The target is a THAP4-like heme-binding beta-barrel domain-containing protein from Pterygota.

Target sequence: MSIPKELEGKVVSENEAVKPLSWLVGRWRSETGRGSFPTIPTFEFAEELEFFVLGQQPLLNYTAFSFKPGPDVPMHCEKGFLRIKPGTNSLSFMVAHNLGLTVLEEGEVHGNEINLESKNIGRMSFAKDPAVTKLTRQLKLNGDVLEQIVHMETTNTPLTEHLVTKYRKI

Starting nanobody, numbered sequentially along the chain: QLQLVESGGGLVQAGGSLRLSCTASGSDYYMGWFRQGPGKEREFVASISDSGDKTYYVDSVKGRFTISRDNAKNTLYLQMNSLKSEDTAVYYCAAATNLFYAHWEHWGKGTRVTVSS

This is the structural model for those sequences.
């Protein structure tokens, strides 16, 4: 975690507003990430996620880094904020992707399960086809295993499962 | 910067064959072929994993086209058999270090294939 040293003491496990998301707080590691889609070869990856609460903000700070283990080649990176409307189950997930997308996802938390879908997708002006037109994200904790499933729609392909990743807290 | 140079396009009669090549200036990429026909959007044709062991095809070319690669030469191939007039297009080589969100990072300038009836 790379934050100013003055703020290190403000990292907490939860606050009142993010209590419905407390199960997600922490660092999570997967060696078993898998990508697929009708137009691409399947691929595998390792990934670390981090969600943390800073002070009393009604949100989790988010980072994700994936890589190809062995040569340790960097792959995908996401950064953002998972915000909750206090006193409700309503979520907004604001995410920047290193491939040149910004995505506003919205949805709800119920128990230890989050379901989100894209409401707005920004694309860098030099992005190439096929364009991503919709994303959905499910995060679910079963026992000590966090599972993330991402579905994707492009200009070429209807909404189809793309990423499945299982993590353990580290 | 990775460079991709396609070759092997040309004029061919329907029912004929062509083999396209794409030479890459580097290694360790997922690779694929796309095409753009007259007045149409660019479309996916075929893709292959970095090791060459997994291949994918658009339905309209299955059984007729074969994608392959020679990693010692950093060269991608597309063997096109039983060509039809609707296969007429500019064919583009594409490459990526990873395929998160089906994103292709590098593109060649294309090679033209014309299938005459």
């Amino acid at each position: 975690m790379s934050i100013p040293k003055e703020l290190e003491g403000k990292v907490v496990s939860e606050n009142e507003a993010v209590k419905p998301l407390s199960w997600l707080v922490g660092r999570w590691r997967s060696e078993t990430g898998r990508g697929s889609f009708p137009t691409i070869p399947t691929f595998e990856f390792a990934e670390e996620l981090e969600f943390f609460v800073l002070g009393q903000q009604p949100l989790l700070n988010y980072t994700a880094f994936s890589f190809k283990p062995g040569p340790d080649v960097p792959m995908h990176c996401e950064k953002g904020f998972l915000r909750i409307k206090p006193g409700t189950n309503s979520l907004s997930f604001m995410v920047a992707h290193n491939l040149g997308l910004t995505v506003l996802e919205e949805g709800e938390v119920h128990g230890n399960e989050i379901n989100l879908e894209s409401k707005n997708i920004g694309r860098m002006s030099f992005a190439k086809d096929p364009a991503v037109t919709k994303l959905t994200r499910q995060l679910k904790l079963n026992g000590d295993v966090l599972e993330q499933i991402v579905h994707m729609e492009t200009t070429n392909t209807p909404l189809t499962e793309h990423l499945v990743t299982k993590y353990r807290k580290i | 910067q990775l460079q991709l140079v396609e070759s092997g396009g040309g004029l061919v009669q329907a029912g004929g064959s062509l083999r396209l090549s794409c030479t890459a200036s580097g290694s360790d990429y997922y690779m694929g072929w796309f095409r753009q026909g007259p007045g149409k959007e660019r479309e996916f044709v075929a893709s292959i994993s970095d090791s060459g062991d997994k291949t994918y095809y658009v339905d309209s070319v299955k059984g007729r086209f074969t994608i392959s690669r020679d990693n010692a030469k950093n060269t991608l191939y597309l063997q096109m058999n039983s060509l039809k007039s609707e296969d007429t297009a500019v064919y583009y080589c594409a490459a990526a270090t990873n395929l998160f969100y089906a994103h292709w990072e590098h593109w060649g300038k294309g090679t033209r294939v014309t299938v005459s009836s």

All structures and binding outcomes here are computed predictions, not laboratory measurements.

## Trial 1: Asn98 to Met

Binder Asn98, in the CDR3 loop, touches target Met75. Relative to the starting sequence, changing it to Met makes the predicted interaction stronger. Met98 lies against target Phe67 and Lys68, which probably suit a longer, nonpolar side chain. Binder His103 and the Trp104 backbone also gain hydrogen bonds to target Asp129. This variant becomes the parent sequence.

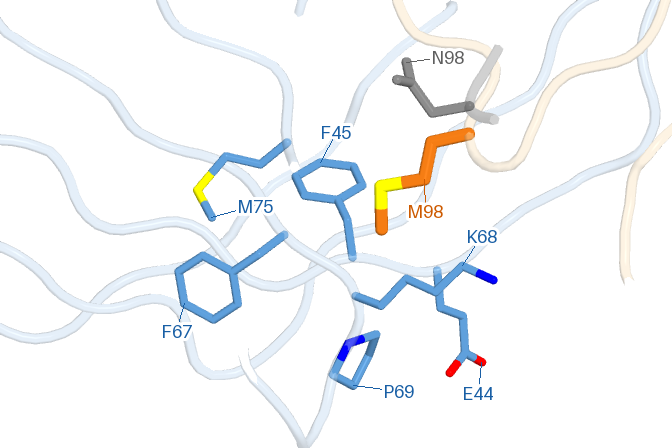
Asn98 to Met, with the old side chain gray, the new one orange, and target residues including Phe67, Lys68 and Met75 blue. Dashes in these pictures mark polar contacts in a single prediction; the text goes by what most predictions agree on, which may be fewer bonds.

## Trial 2: Met98 to Leu, Trp104 to Arg

Met98, beside target Phe67 and Lys68, becomes Leu, while Trp104, whose backbone bonds to target Asp129, becomes Arg. Carrying both, the binder forms a far weaker predicted interaction than the parent sequence. The pose shifts, Leu98 finds no lasting partner, and Arg104 meets target Lys128. Repulsion between these positive charges may contribute, but the changes cannot be judged separately.

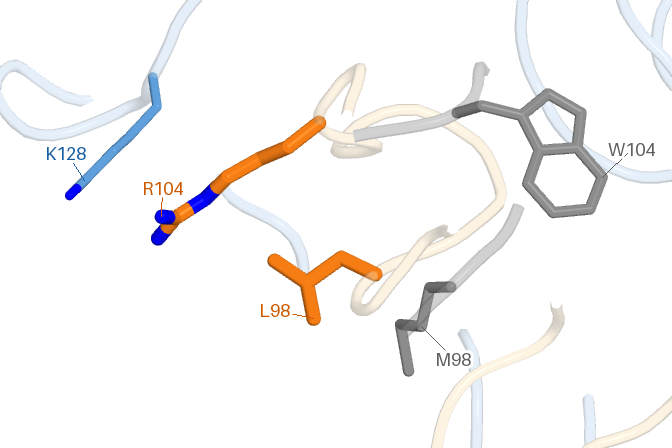
Met98 to Leu and Trp104 to Arg, with target Lys128 and the old binder overlaid on the new pose.

## Trial 3: Ser47 to Asn, Tyr101 to Val

Binder Ser47 hydrogen-bonds to the backbone of target Thr39. Binder Tyr101 sits among target His76, His97, Leu135 and Met152, bonding to Glu78 and His162. Changing them to Asn and Val seems to diminish predicted affinity greatly. No reliable binding arrangement emerges, so the loss of the well-embedded tyrosine is only a plausible cause.

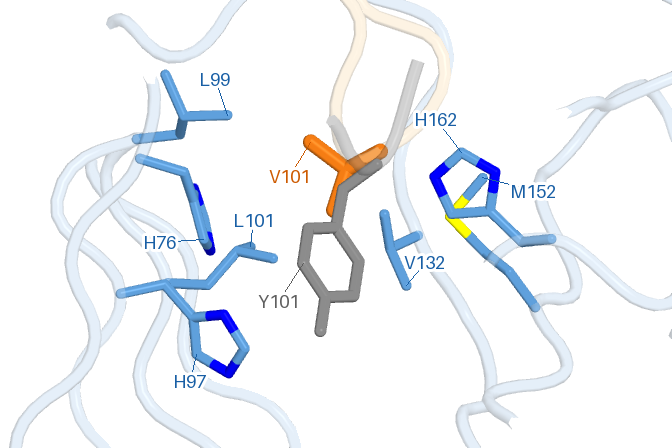
Tyr101 to Val, with target His76, His97, Met152 and His162.

## Trial 4: Leu99 to Phe

The binder's Leu99 rests against target Ile40 and Phe43. With Phe here, the modelled complex seems more loosely bound. The ring keeps those neighbours and adds target Pro41, while its backbone bonds to target His162. These contacts do not explain the loss, a reminder that added contacts need not mean a better fit.

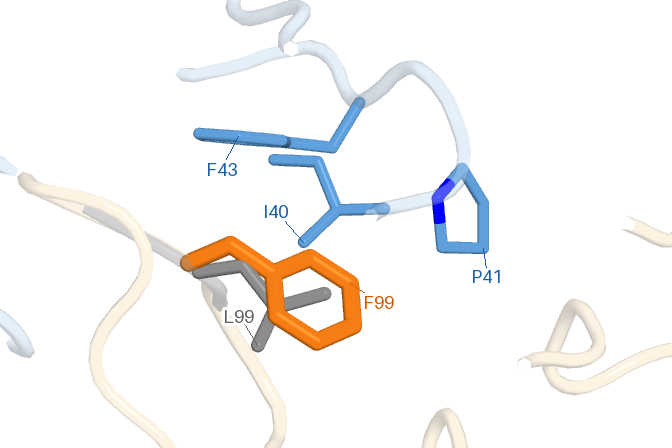
Leu99 to Phe, with target Ile40, Pro41 and Phe43.

## Trial 5: Tyr30 to Gly

Binder Tyr30, in CDR1, covers target Pro41 and Phe43. The Gly variant is set against the parent sequence, and its predicted binding is far inferior. Gly30 only grazes Pro41. Removing the ring probably uncovers a nonpolar patch and may also loosen the binder's loop.

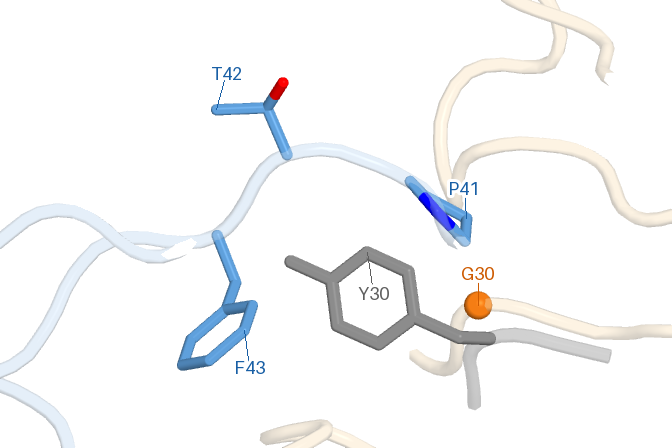
Tyr30 to Gly, with target Pro41, Thr42 and Phe43.

## Trial 6: Trp104 to Thr

Binder Trp104, in CDR3, contacts target Asp129 through its backbone. With Thr in its place, predicted binding falls sharply. The binder shifts, and Thr104 bonds to the backbone of target Thr39 instead. Both replacements tried here accompany a changed pose, suggesting that the bulky tryptophan supports the shape of CDR3.

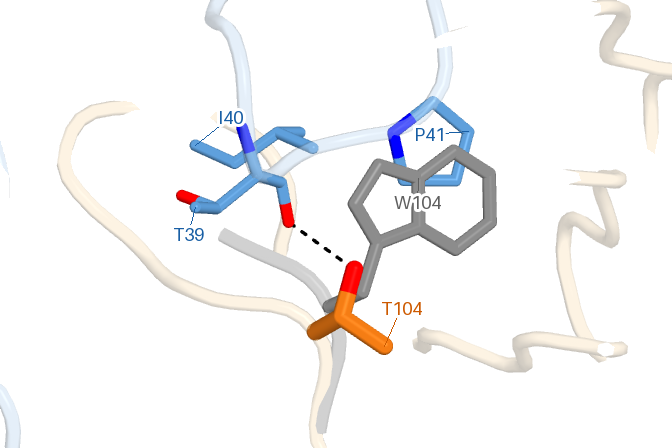
Trp104 to Thr, with target Thr39, Ile40 and Pro41 and the old binder overlaid on the new pose.

## Trial 7: Met98 to Ile

Binder Met98 touches target Phe67 and Lys68. Relative to the parent sequence, Ile makes the predicted interaction neither stronger nor weaker. It leans on target Phe43 instead, apparently trading one nonpolar contact for a comparable one. Met98 stays.

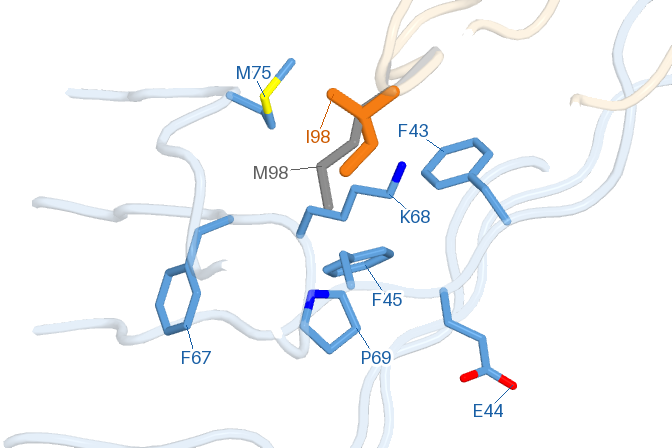
Met98 to Ile, with target Phe43, Phe67 and Lys68.

## Trial 8: Ser47 to Thr

Binder Ser47, at the start of CDR2, bonds to the backbone of target Thr39. Carrying Thr, the binder forms a predicted interaction that roughly matches that of the parent sequence. The same hydrogen bond forms, so keeping a small hydroxyl side chain probably suffices. Ser47 is retained.

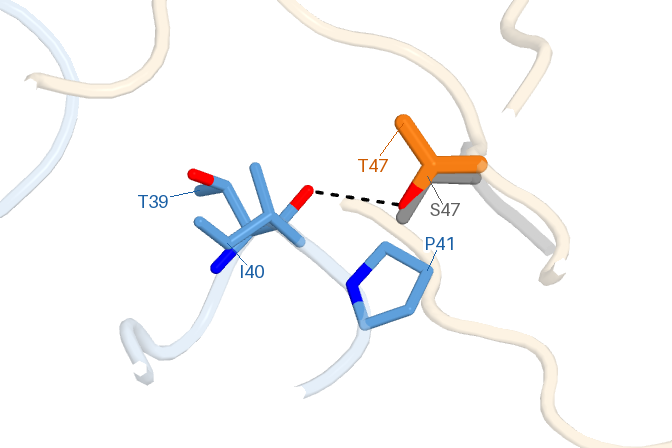
Ser47 to Thr, with target Thr39, Ile40 and Pro41.

## Trial 9: Leu99 to Pro

Binder Leu99, next to target Ile40 and Phe43, becomes Pro. The change seems to diminish predicted affinity severely. Pro99 keeps only Phe43, and neighbouring Met98 loses target Phe67. Proline's short reach and constrained backbone may both disturb this stretch of CDR3.

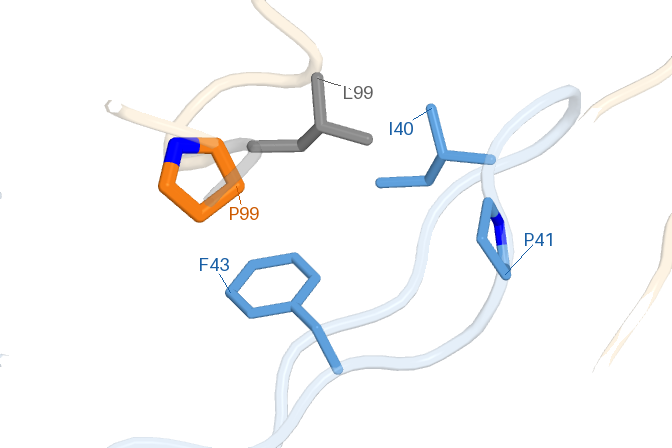
Leu99 to Pro, with target Ile40, Pro41 and Phe43.

## Trial 10: Phe100 to His

Binder Phe100 sits against the barrel's strands, among target Phe43, Phe45, Ser66, His76 and Leu163. With His here, the modelled complex seems more tightly bound. His100 keeps the same neighbours and now hydrogen-bonds to Ser66. A compact ring with polar nitrogens likely suits this partly polar pocket. His100 joins the parent sequence.

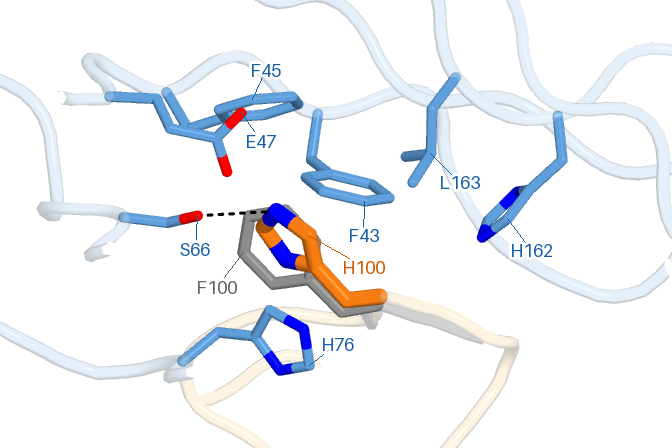
Phe100 to His, with target Phe43, Phe45, Ser66 and His76.

## Trial 11: Asp28 to Tyr, Met98 to Thr

Binder Asp28, in CDR1, only brushes target Lys68, while Met98 now contacts target Phe45, Ser66, Phe67 and Lys68. With Tyr28 and Thr98 in place, predicted binding falls steeply. Tyr28 makes no consistent contact, and Thr98 just skims target Met75. Losing methionine's reach is a likely cause, though Tyr28 may share the responsibility.

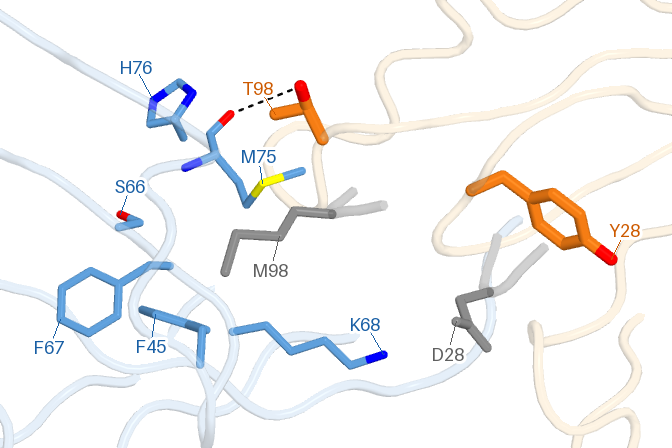
Asp28 to Tyr and Met98 to Thr, with target Phe67, Lys68 and Met75.

## Trial 12: Leu99 to Val

Binder Leu99 still touches target Ile40 and Phe43. Set against the parent sequence, the Val variant shows far inferior predicted binding. Val99 keeps both partners, although Met98 loses target Phe45. The contacts hardly explain so large a drop; branching close to the backbone may strain the loop.

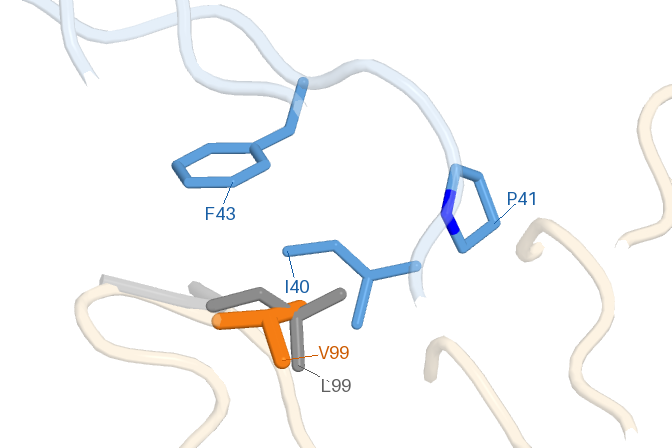
Leu99 to Val, with target Ile40, Pro41 and Phe43.

## Trial 13: His100 to Tyr

Binder His100 occupies the pocket by target Phe43 and Phe45 and bonds to Ser66. Relative to the parent sequence, Tyr makes the predicted interaction much weaker. Tyr100 bonds to target Glu47 and Ser66, but Met98 trades target Phe45 and Lys68 for Phe43. The larger ring may crowd the pocket and displace its neighbour.

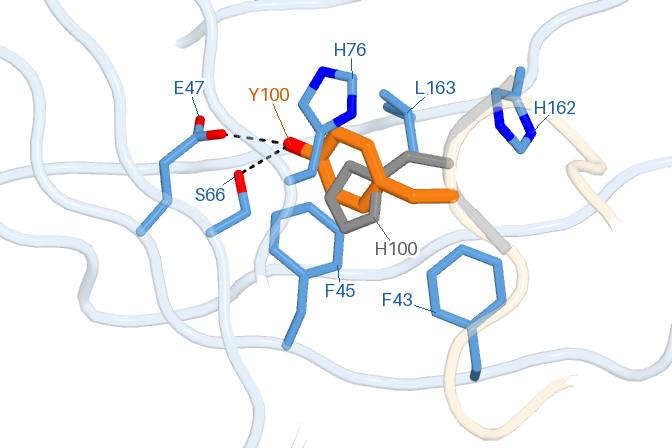
His100 to Tyr, with target Phe45, Glu47 and Ser66.

## Trial 14: Tyr30 to Phe, Tyr56 to Pro

Binder Tyr30 covers target Pro41 and Phe43. Binder Tyr56, at the far end of CDR2, touches target Ile40 and Pro41 and bonds to the Thr42 backbone. Carrying Phe30 and Pro56, the binder forms a stronger predicted interaction than the parent sequence.

Phe30 keeps the old ring's contacts, Pro56 nestles against target Thr39, Ile40 and Pro41, and binder Lys54 gains a hydrogen bond to target Thr42. The fit around this loop probably improves, though neither change can be credited alone. Both are carried forward.

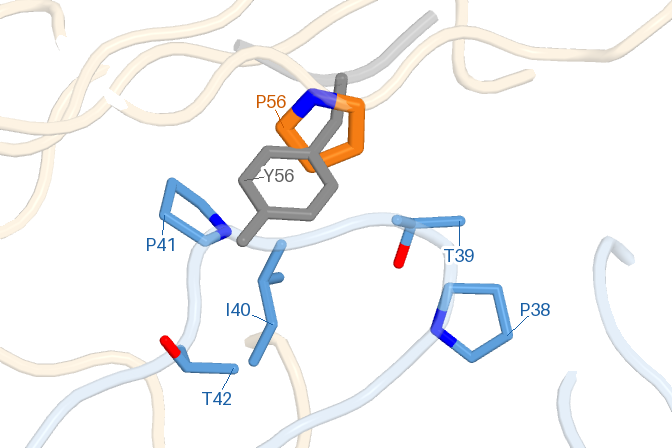
Tyr56 to Pro, with the target loop from Pro38 to Thr42.

## Trial 15: His100 to Arg

Binder His100, bonded to target Ser66 and flanked by Phe43, Phe45 and His76, becomes Arg. This seems to diminish predicted affinity. Arg100 keeps the Ser66 bond and forms salt bridges with target Glu47 and Glu78, but loses the aromatic neighbours. The charge pairs probably fail to repay the lost packing and the cost of shedding water.

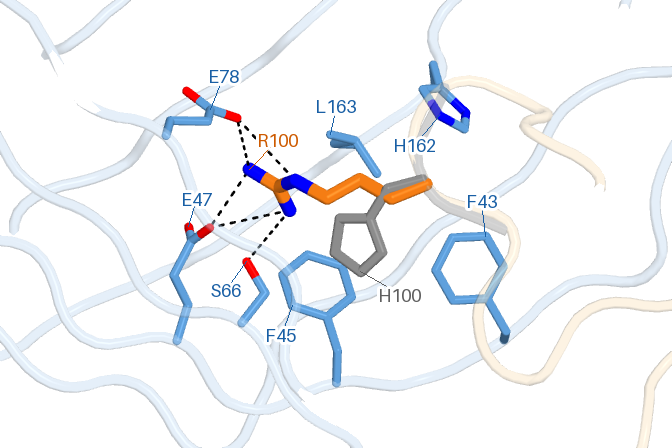
His100 to Arg, with target Glu47, Ser66 and Glu78.

## Trial 16: Ser47 to Met

Binder Ser47 still bonds to the backbone of target Thr39. With Met here, the modelled complex seems much more loosely bound. Met47 touches target Pro41 but loses that bond, while binder Lys54 and Pro56 lose contacts with the same loop. The longer side chain likely pushes the loop away.

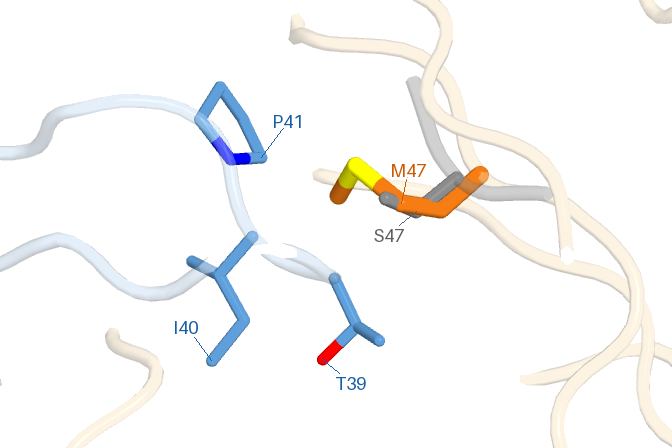
Ser47 to Met, with target Thr39, Ile40 and Pro41.

## Trial 17: Leu99 to Tyr

Binder Leu99 lies against target Ile40 and Phe43. With Tyr in place, predicted binding stays about level. Tyr99 keeps Phe43 and leaves Ile40 for target Met75 and Lys68, hydrogen-bonding to the lysine. These gains may be offset by Met98 losing target Phe67 and Lys68. The parent sequence keeps Leu99.

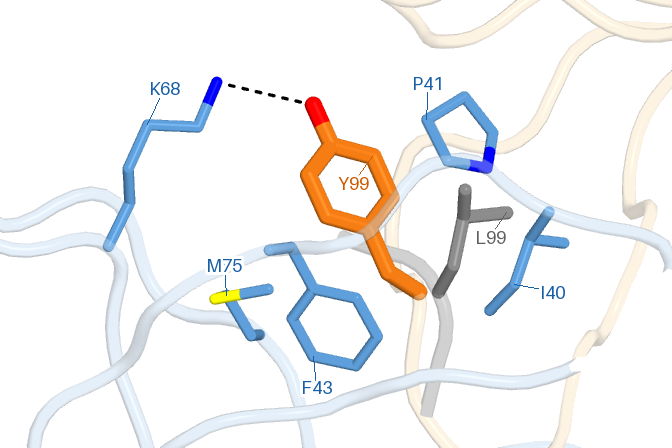
Leu99 to Tyr, with target Phe43, Lys68 and Met75.

## What the predictions favor

The best design combines Tyr30 to Phe, Tyr56 to Pro, Asn98 to Met and Phe100 to His. Its interface is confidently modelled, and it is predicted to bind far better than the starting nanobody.

Final sequence: QLQLVESGGGLVQAGGSLRLSCTASGSDYFMGWFRQGPGKEREFVASISDSGDKTPYVDSVKGRFTISRDNAKNTLYLQMNSLKSEDTAVYYCAAATMLHYAHWEHWGKGTRVTVSS

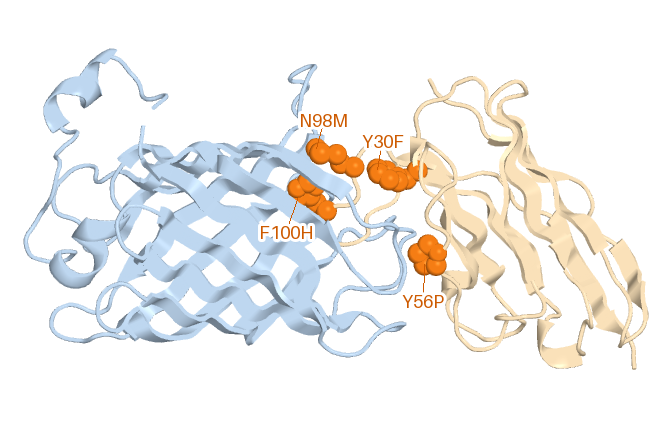
The final complex, with the target pale blue, the binder pale orange and the changed side chains as orange spheres.

Against the barrel's strands, the predictions favor a closely fitted CDR3. Binder position 98 suits a sizeable nonpolar residue, Met or Ile. Position 99 accepts Leu or Tyr but disfavors Phe and especially Val and Pro. Position 100 does best with histidine's small polar ring, ahead of Phe, Arg and Tyr. Trp104 appears to maintain the pose, and Tyr101 is worth keeping for its extensive contacts, although it is never changed alone.

Along target Thr39 to Phe43, the predictions favor an aromatic ring at binder position 30 and a small hydroxyl residue at 47, with Pro56 doing well alongside Phe30. They argue against stripping the ring from position 30, putting a long side chain at 47, or sacrificing fit at 100 for extra hydrogen bonds or salt bridges.